# Designing an antibody against a Paenibacillus response regulatory protein

The target is a response regulatory domain-containing protein from Paenibacillus.

Target sequence: MNILIIDDDFIIKGGVKRTLMKNFPDLNVYEASSTKEALVIMEVDHMDIILTDIIMPGMDGMTFIETYRNRFLDTQWIVMTGLSGNIYLRKAMQLGVKDYLLKPFSKSELSETISKLINSTESSN

Starting antibody Fv, with heavy (HC) and light (LC) chains each numbered sequentially: VH: EVQLLESGPGLVKPSQTLSLTCTVSGGSVSDRHLRWSWIRQHPGKGLEWIGYIDSSGTTNYNPSLKSRVAMSVDTSKNQFSLTLSSVTAADTAVYYCARSLGSSQVLQIWGQGTLVTVSS VL: DIQMTQSPSSLSASVGDRVTIACRASQSVESFLNWYQQKPGKAPKLLIYAASTLFSGVPSRFSGSGSGTDFTLTISSVRPEDFATYFCQQSHSSPPTFGQGTKVDIK

Folding the sequences together gives this model.
């Protein structure tokens, strides 16, 4: 099972990666600092879960989801957002985003969100 | 290492049906994220994508060939197949099978190709 | 269908030359443009995907650039093993379509 973290903030992305690797050792964790870098990965490797920041330089995470969700099927989208992103959360849910993480979020909030998604996927036959 | 190998008759008469099989080794046609494609290359011309099939049997065909093309997957033999009906000399080509990820159609792995000649 | 046009159709180069091959799409393919190399009697091999990303194992003398409708494959210093035909291919829309190819002959 492959997860891709998209965030231009190295500290957030590094912390998320370390938490996921510790708590979900069977996940293959990928990271990208931009939507362009994410597309390069996604063209040749299937991502089961994408955890993306909304506010980024260049293409924002909302535009990325809207533009590419139908190209990359069987992918579950989770957004990471700050408090100013509340209107983005409603639009993200309209686009079929599975869940969100409100920054700043704890290691336990991250792990619970991912665990819930993995468990629902594995119980589907 | 994943490998693809095309097999089938090298000579087909006009109006008959061309049938080709691609055998996959080192990987599985049952992987739901992969697409199994056929591409052909005409003598002195370029490459033409024919279509793909996935492990569920869902197909996507080039509209230019859709009325004559059928594809199938046989998970028990780890194979996928192409038929092209009502062939003419214009269907003479080297036929390749290939693998891609999802709808991206980046063709990462190719078979060696097999020449099919349509001649009376 | 998106038409892909390559130029030139053929070229000759000496070892060490810089070679440039152009590919134009009839409408925007964003960055979903791939390059393949084909040697006589062999299947095509993926060189570059997503316009500019080298596929695993491809020498760094190959590079790709462009977005939208105009794309370029560059060989910075041609070697004898680069004698081949090169194809661009859009993977933006179905059906994926190829350019007609550019044959590179070594003088």
């Amino acid at each position: 099972m492959n997860i891709l973290i998209i965030d231009d903030d190295f500290i957030i992305k590094g912390g998320v990666k370390r938490t996921l690797m510790k708590n979900f050792p069977d996940l293959n964790v990928y990271e990208a600092s931009s939507t362009k870098e994410a597309l390069v990965i996604m063209e040749v490797d299937h991502m089961d879960i994408i955890l993306t920041d909304i506010i980024m330089p260049g293409m924002d995470g909302m535009t990325f989801i809207e533009t590419y969700r139908n190209r990359f099927l069987d992918t579950q989208w989770i957004v990471m957002t700050g408090l100013s992103g509340n209107i983005y959360l409603r639009k993200a849910m309209q686009l079929g985003v599975k869940d969100y993480l409100l920054k700043p979020f704890s290691k336990s909030e991250l792990s619970e969100t991912i665990s819930k998604l993995i468990n629902s996927t594995e119980s589907s036959n | 290492e994943v490998q693809l190998l095309e097999s089938g008759p090298g000579l087909v008469k006009p109006s008959q049906t061309l049938s080709l099989t691609c055998t996959v080794s080192g990987g599985s046609v049952s992987d739901r994220h992969l697409r199994w494609s056929w591409i052909r290359q005409h003598p002195g011309k370029g490459l033409e994508w024919i279509g793909y099939i996935d492990s569920s049997g869902t197909t996507n065909y080039n509209p230019s060939l859709k009325s004559r093309v059928a594809m199938s997957v046989d998970t028990s033999k780890n194979q996928f197949s192409l038929t092209l009906s009502s062939v003419t000399a214009a269907d003479t080509a080297v036929y390749y099978c290939a693998r891609s990820l999802g709808s991206s159609q980046v063709l990462q792995i190719w078979g060696q190709g097999t020449l099919v000649t349509v001649s009376s | 269908d998106i038409q892909m046009t390559q130029s030139p159709s053929s070229l000759s180069a000496s070892v060490g030359d810089r070679v440039t091959i152009a590919c134009r799409a009839s409408q925007s393919v964003e960055s979903f443009l791939n390059w393949y190399q084909q040697k006589p009697g062999k299947a095509p091999k993926l060189l570059i995907y997503a316009a500019s990303t080298l596929f695993s194992g491809v020498p760094s003398r190959f590079s790709g650039s462009g977005s939208g409708t105009d794309f370029t494959l560059t060989i910075s210093s041609v070697r004898p093993e680069d004698f081949a035909t090169y194809f661009c291919q859009q993977s933006h829309s179905s059906p994926p379509t190829f350019g007609q190819g550019t044959k590179v002959d070594i003088k």

Every structure and outcome here is a computational prediction, and none comes from a laboratory measurement.

## The heavy chain loops and CDR-L1

What happens when HC glycine 102 changes to lysine in CDR-H3? Predicted affinity increases, and this variant becomes the incumbent, the design that further replacements build on. Glycine has no lasting contact with the target, whereas lysine forms a salt bridge with Asp74 in a target loop. The long, positively charged side chain probably helps by reaching this acidic partner.

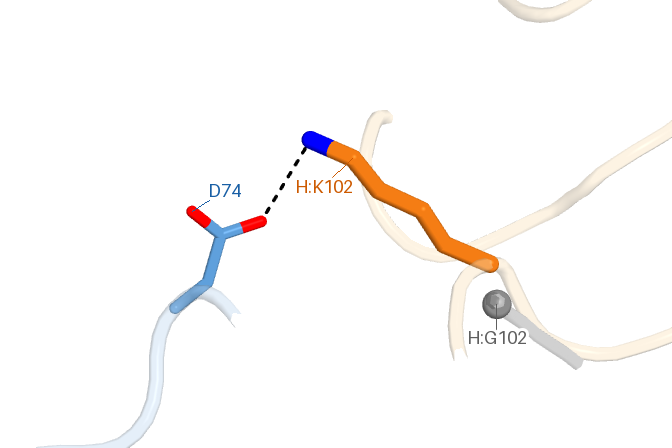
HC glycine 102 to lysine beside target Asp74, with the old residue in gray, the new one in orange and the target in blue. The close-ups each come from a single predicted structure, whose polar contacts are dashed; the text follows the consensus of the predictions, so the two can differ.

Does changing HC arginine 32 to lysine in CDR-H1 matter? The modelled interaction holds about level, so the incumbent keeps arginine. Arginine makes a salt bridge with target Asp74 and a hydrogen bond to target Asn125, and lysine retains only the hydrogen bond. The bridge seems dispensable, perhaps because HC Lys102 already pairs with the same aspartate.

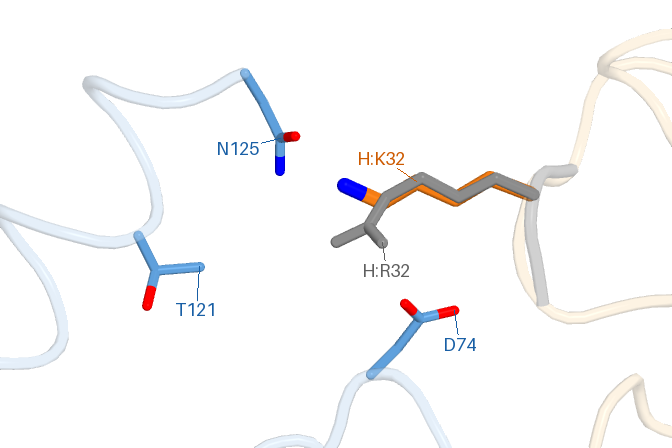
HC arginine 32 to lysine, with target Asp74, Thr121 and Asn125.

How about LC glutamate 30 to aspartate, in CDR-L1? The modelled interaction gets weaker, and glutamate stays. It hydrogen bonds to Tyr68 on a target helix, while aspartate finds no consistent partner. Both carry a negative charge, but aspartate is one methylene group shorter, which suggests that reach matters here.

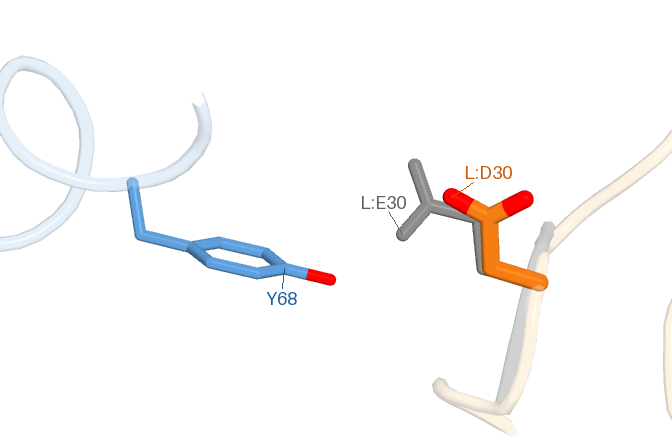
LC glutamate 30 to aspartate, with target Tyr68.

Back in CDR-H1, what comes of HC arginine 32 to asparagine? Predicted affinity is essentially unchanged, and the incumbent stands. The shorter, neutral side chain gives up both the salt bridge to target Asp74 and the hydrogen bond to target Asn125, merely grazing the aspartate. Together with the lysine variant, this implies that neither bond contributes much in this setting.

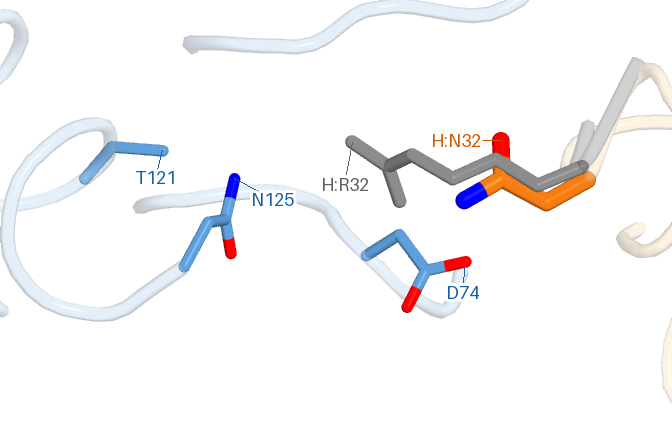
HC arginine 32 to asparagine, with target Asp74, Thr121 and Asn125.

What is the effect of LC phenylalanine 32 to glutamine in CDR-L1? Predicted affinity decreases sharply, and the replacement is dropped. The phenylalanine ring rests against target Glu43, Tyr68 and Arg71, all in helices. With glutamine, the complex cannot be modelled reliably, so its contacts are unknown. A flexible polar side chain is probably a poor substitute for a broad ring that can meet a tyrosine and the carbon stems of two charged residues at once.

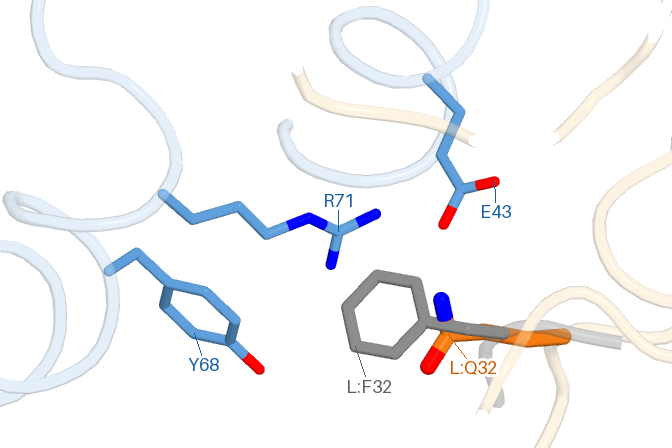
LC phenylalanine 32 to glutamine, with target Glu43, Tyr68 and Arg71.

How does CDR-H3 respond to HC leucine 101 to phenylalanine? This variant has a weaker modelled interaction, so leucine remains. Both side chains lie against target Val44, Asp45 and His46, but their surroundings shift. HC Arg32 trades its salt bridge with target Asp74 for one with target Asp48, HC His33 gains a hydrogen bond to that same Asp48, and HC Ser103 gains one to the backbone of target Met42. The larger ring may force a less comfortable fit that the new bonds do not repay.

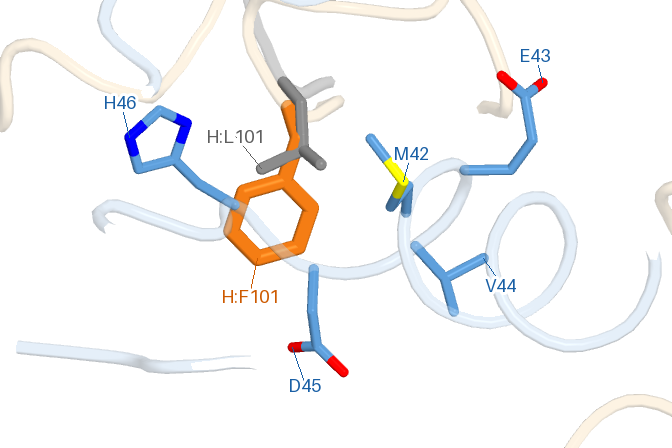
HC leucine 101 to phenylalanine, with the target stretch from Met42 to His46.

## Across the light chain loops

What does LC serine 31 to isoleucine do in CDR-L1? The modelled interaction gets stronger, making this variant the incumbent. Serine has no regular partner, while isoleucine brushes target Lys36, Leu39 and Val40. These contacts are light, but a branched hydrocarbon plausibly suits this largely nonpolar patch of helix better than a small hydroxyl group does.

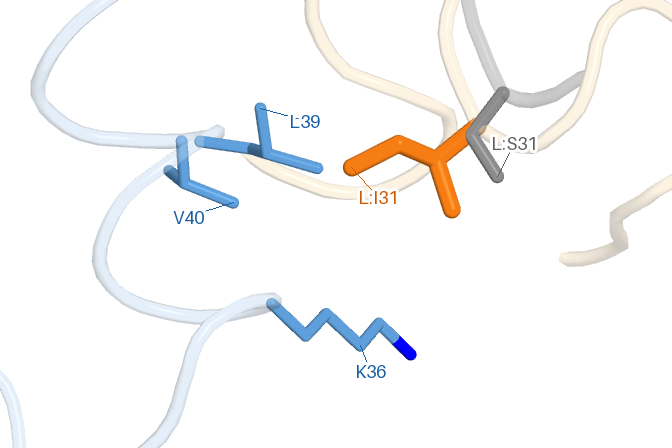
LC serine 31 to isoleucine, with target Lys36, Leu39 and Val40.

And the same replacement in CDR-L3, LC serine 91 to isoleucine? Here predicted affinity decreases, and serine is kept. Either residue hydrogen bonds through its backbone to target Arg71, so the contacts do not explain the difference. Crowding by the bulkier side chain is one possibility.

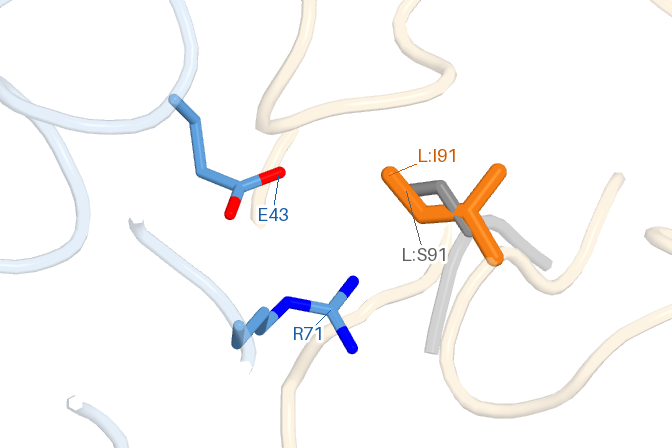
LC serine 91 to isoleucine, with target Glu43 and Arg71.

In CDR-L2, how does LC threonine 53 to isoleucine fare? It weakens the modelled interaction and is not carried forward. Both residues sit against target Val40, and the variant adds a hydrogen bond from the backbone of HC Ser103 to target Arg71. Nothing in these contacts accounts for the loss, though the position may have little room for a larger residue.

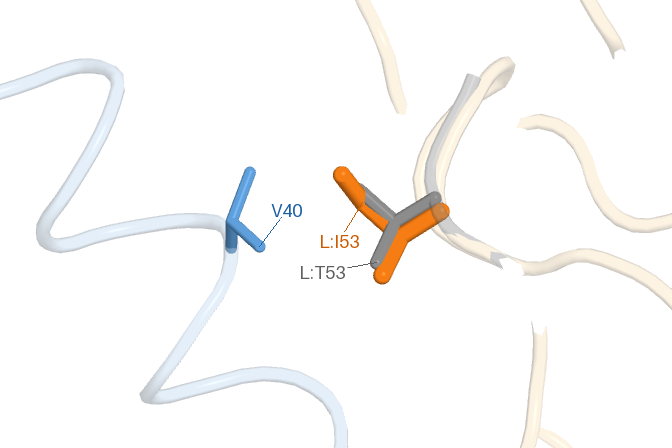
LC threonine 53 to isoleucine, with target Val40.

What follows from LC histidine 92 to leucine in CDR-L3? Predicted affinity stays about the same, and the incumbent retains histidine. The backbone hydrogen bond to target Arg71 survives the swap. A main-chain contact may leave some freedom in the side chain, although the result at LC position 91 shows that this is not guaranteed.

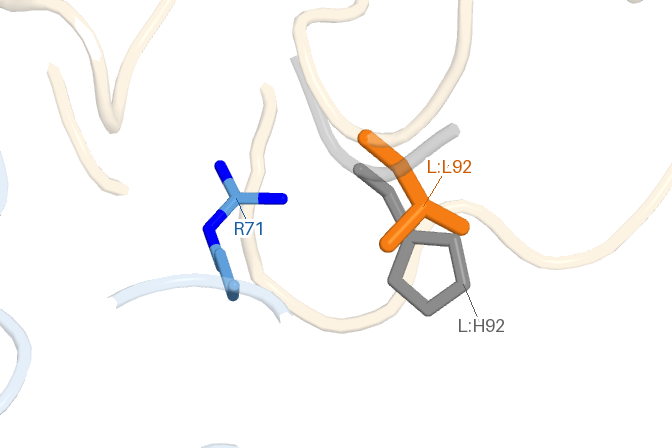
LC histidine 92 to leucine, with target Arg71.

## CDR-H3 and CDR-L2

Does HC leucine 107 to phenylalanine in CDR-H3 make a difference? The modelled interaction is about as strong as before, so leucine stays. Neither residue keeps up a contact with the target, which probably leaves the ring nothing to contribute.

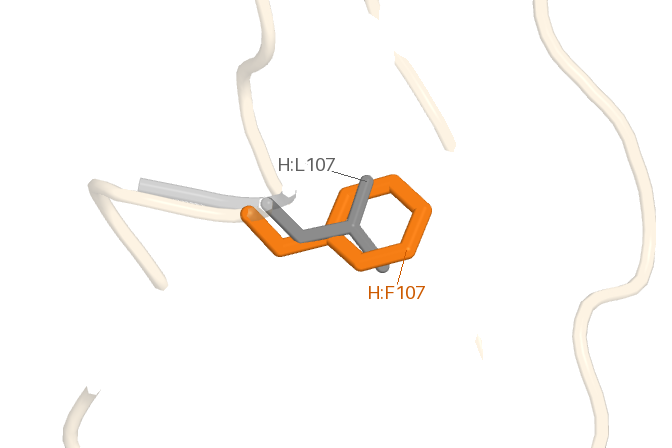
HC leucine 107 to phenylalanine, with no target residue near enough to show.

What about LC threonine 53 to glycine in CDR-L2? Predicted affinity increases, and the variant takes over as the incumbent. Threonine presses against target Val40, whereas glycine only skims it. Nearby, LC Ala50 gains contact with target Glu43 as the framework residue LC Tyr49 loses it. Removing the side chain may let the loop settle more favorably against the helix, a reading that also fits the loss with the larger isoleucine.

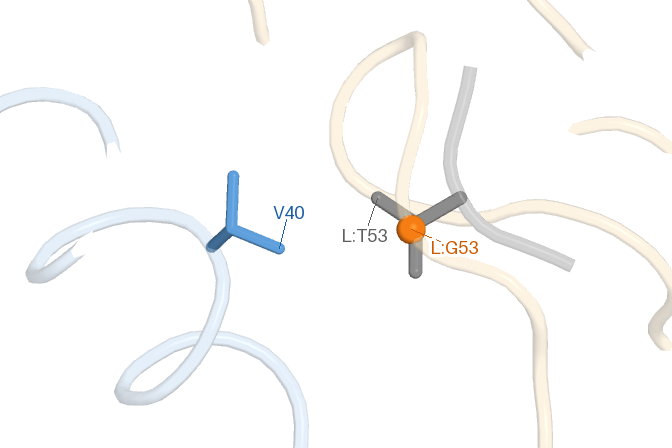
LC threonine 53 to glycine, with target Val40.

Where does HC glutamine 108 to tryptophan, in CDR-H3, lead? The modelled interaction gets weaker, and glutamine is retained. It both lies against target Val44 and hydrogen bonds to that residue's backbone. Tryptophan loses the bond and makes only glancing contact with target Glu43 and Val44. The slender amide appears to fit where a rigid double ring cannot.

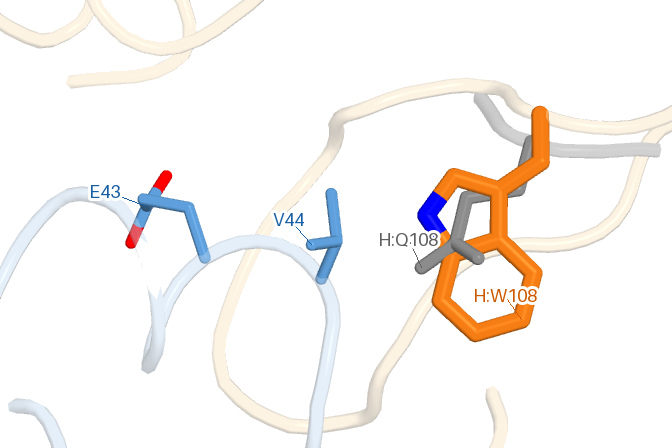
HC glutamine 108 to tryptophan, with target Glu43 and Val44.

How does HC glutamine 105 to phenylalanine play out in the same loop? There is no appreciable change in predicted affinity, and the incumbent stands. Neither side chain engages the target steadily. The neighboring HC Ser104 picks up a hydrogen bond to target Glu43, without evident benefit.

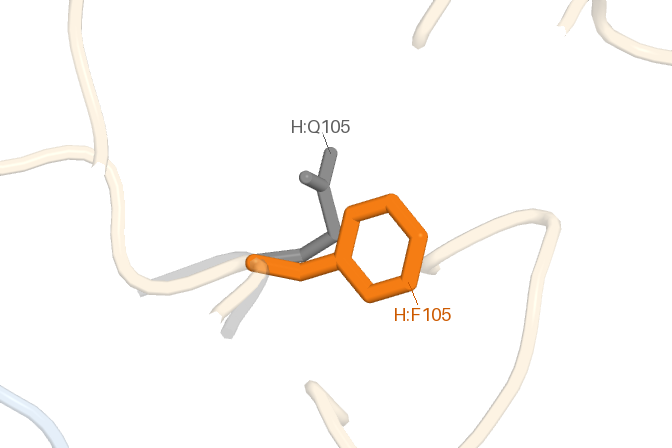
HC glutamine 105 to phenylalanine, with no target residue near enough to show.

## The whole interface

The best design combines three replacements: HC glycine 102 to lysine, LC serine 31 to isoleucine and LC threonine 53 to glycine. Its predicted affinity is far higher than that of the starting antibody, and its interface is modelled with confidence.

Final sequence: VH: EVQLLESGPGLVKPSQTLSLTCTVSGGSVSDRHLRWSWIRQHPGKGLEWIGYIDSSGTTNYNPSLKSRVAMSVDTSKNQFSLTLSSVTAADTAVYYCARSLKSSQVLQIWGQGTLVTVSS VL: DIQMTQSPSSLSASVGDRVTIACRASQSVEIFLNWYQQKPGKAPKLLIYAASGLFSGVPSRFSGSGSGTDFTLTISSVRPEDFATYFCQQSHSSPPTFGQGTKVDIK

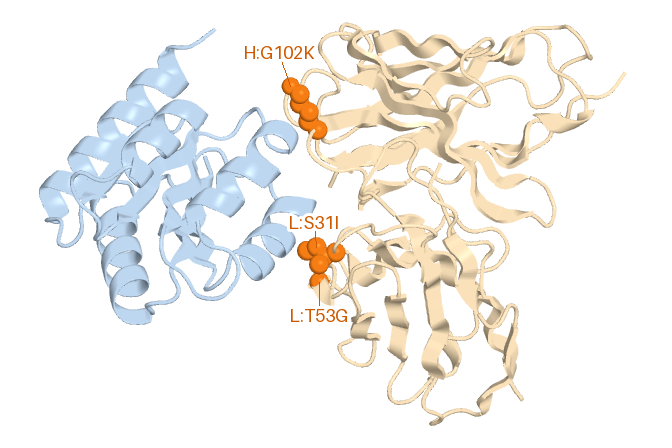
The final complex, with the target in pale blue, the binder in pale orange and the replaced residues as orange spheres.

On the target's helices, the predictions favor nonpolar packing of the appropriate size. They call for an aromatic ring at LC position 32 against target Leu39, Glu43, Tyr68 and Arg71, and a hydrophobic residue such as LC Ile31 beside target Leu39. Glycine is preferred at LC position 53, leaving LC Tyr49 and LC Ala50 to cover target Val40. Where the helix gives way to a loop, HC Leu101 suits target Val44, Asp45 and His46.

Among polar contacts, they favor a positive charge at HC position 102 for target Asp74, the full length of LC Glu30 for target Tyr68, and HC Gln108 for the backbone of target Val44. The backbones of LC Ser91 and LC His92 hold target Arg71. HC positions 32, 105 and 107 and LC position 92 tolerate the replacements tried, without gaining from them.

The predictions argue against swapping the LC Phe32 ring for an amide, shortening LC Glu30, or adding hydrophobic bulk at LC positions 53 and 91 and HC positions 101 and 108. Larger side chains improve the modelled interaction here only where a position with no stable contact gains a chemically suitable partner.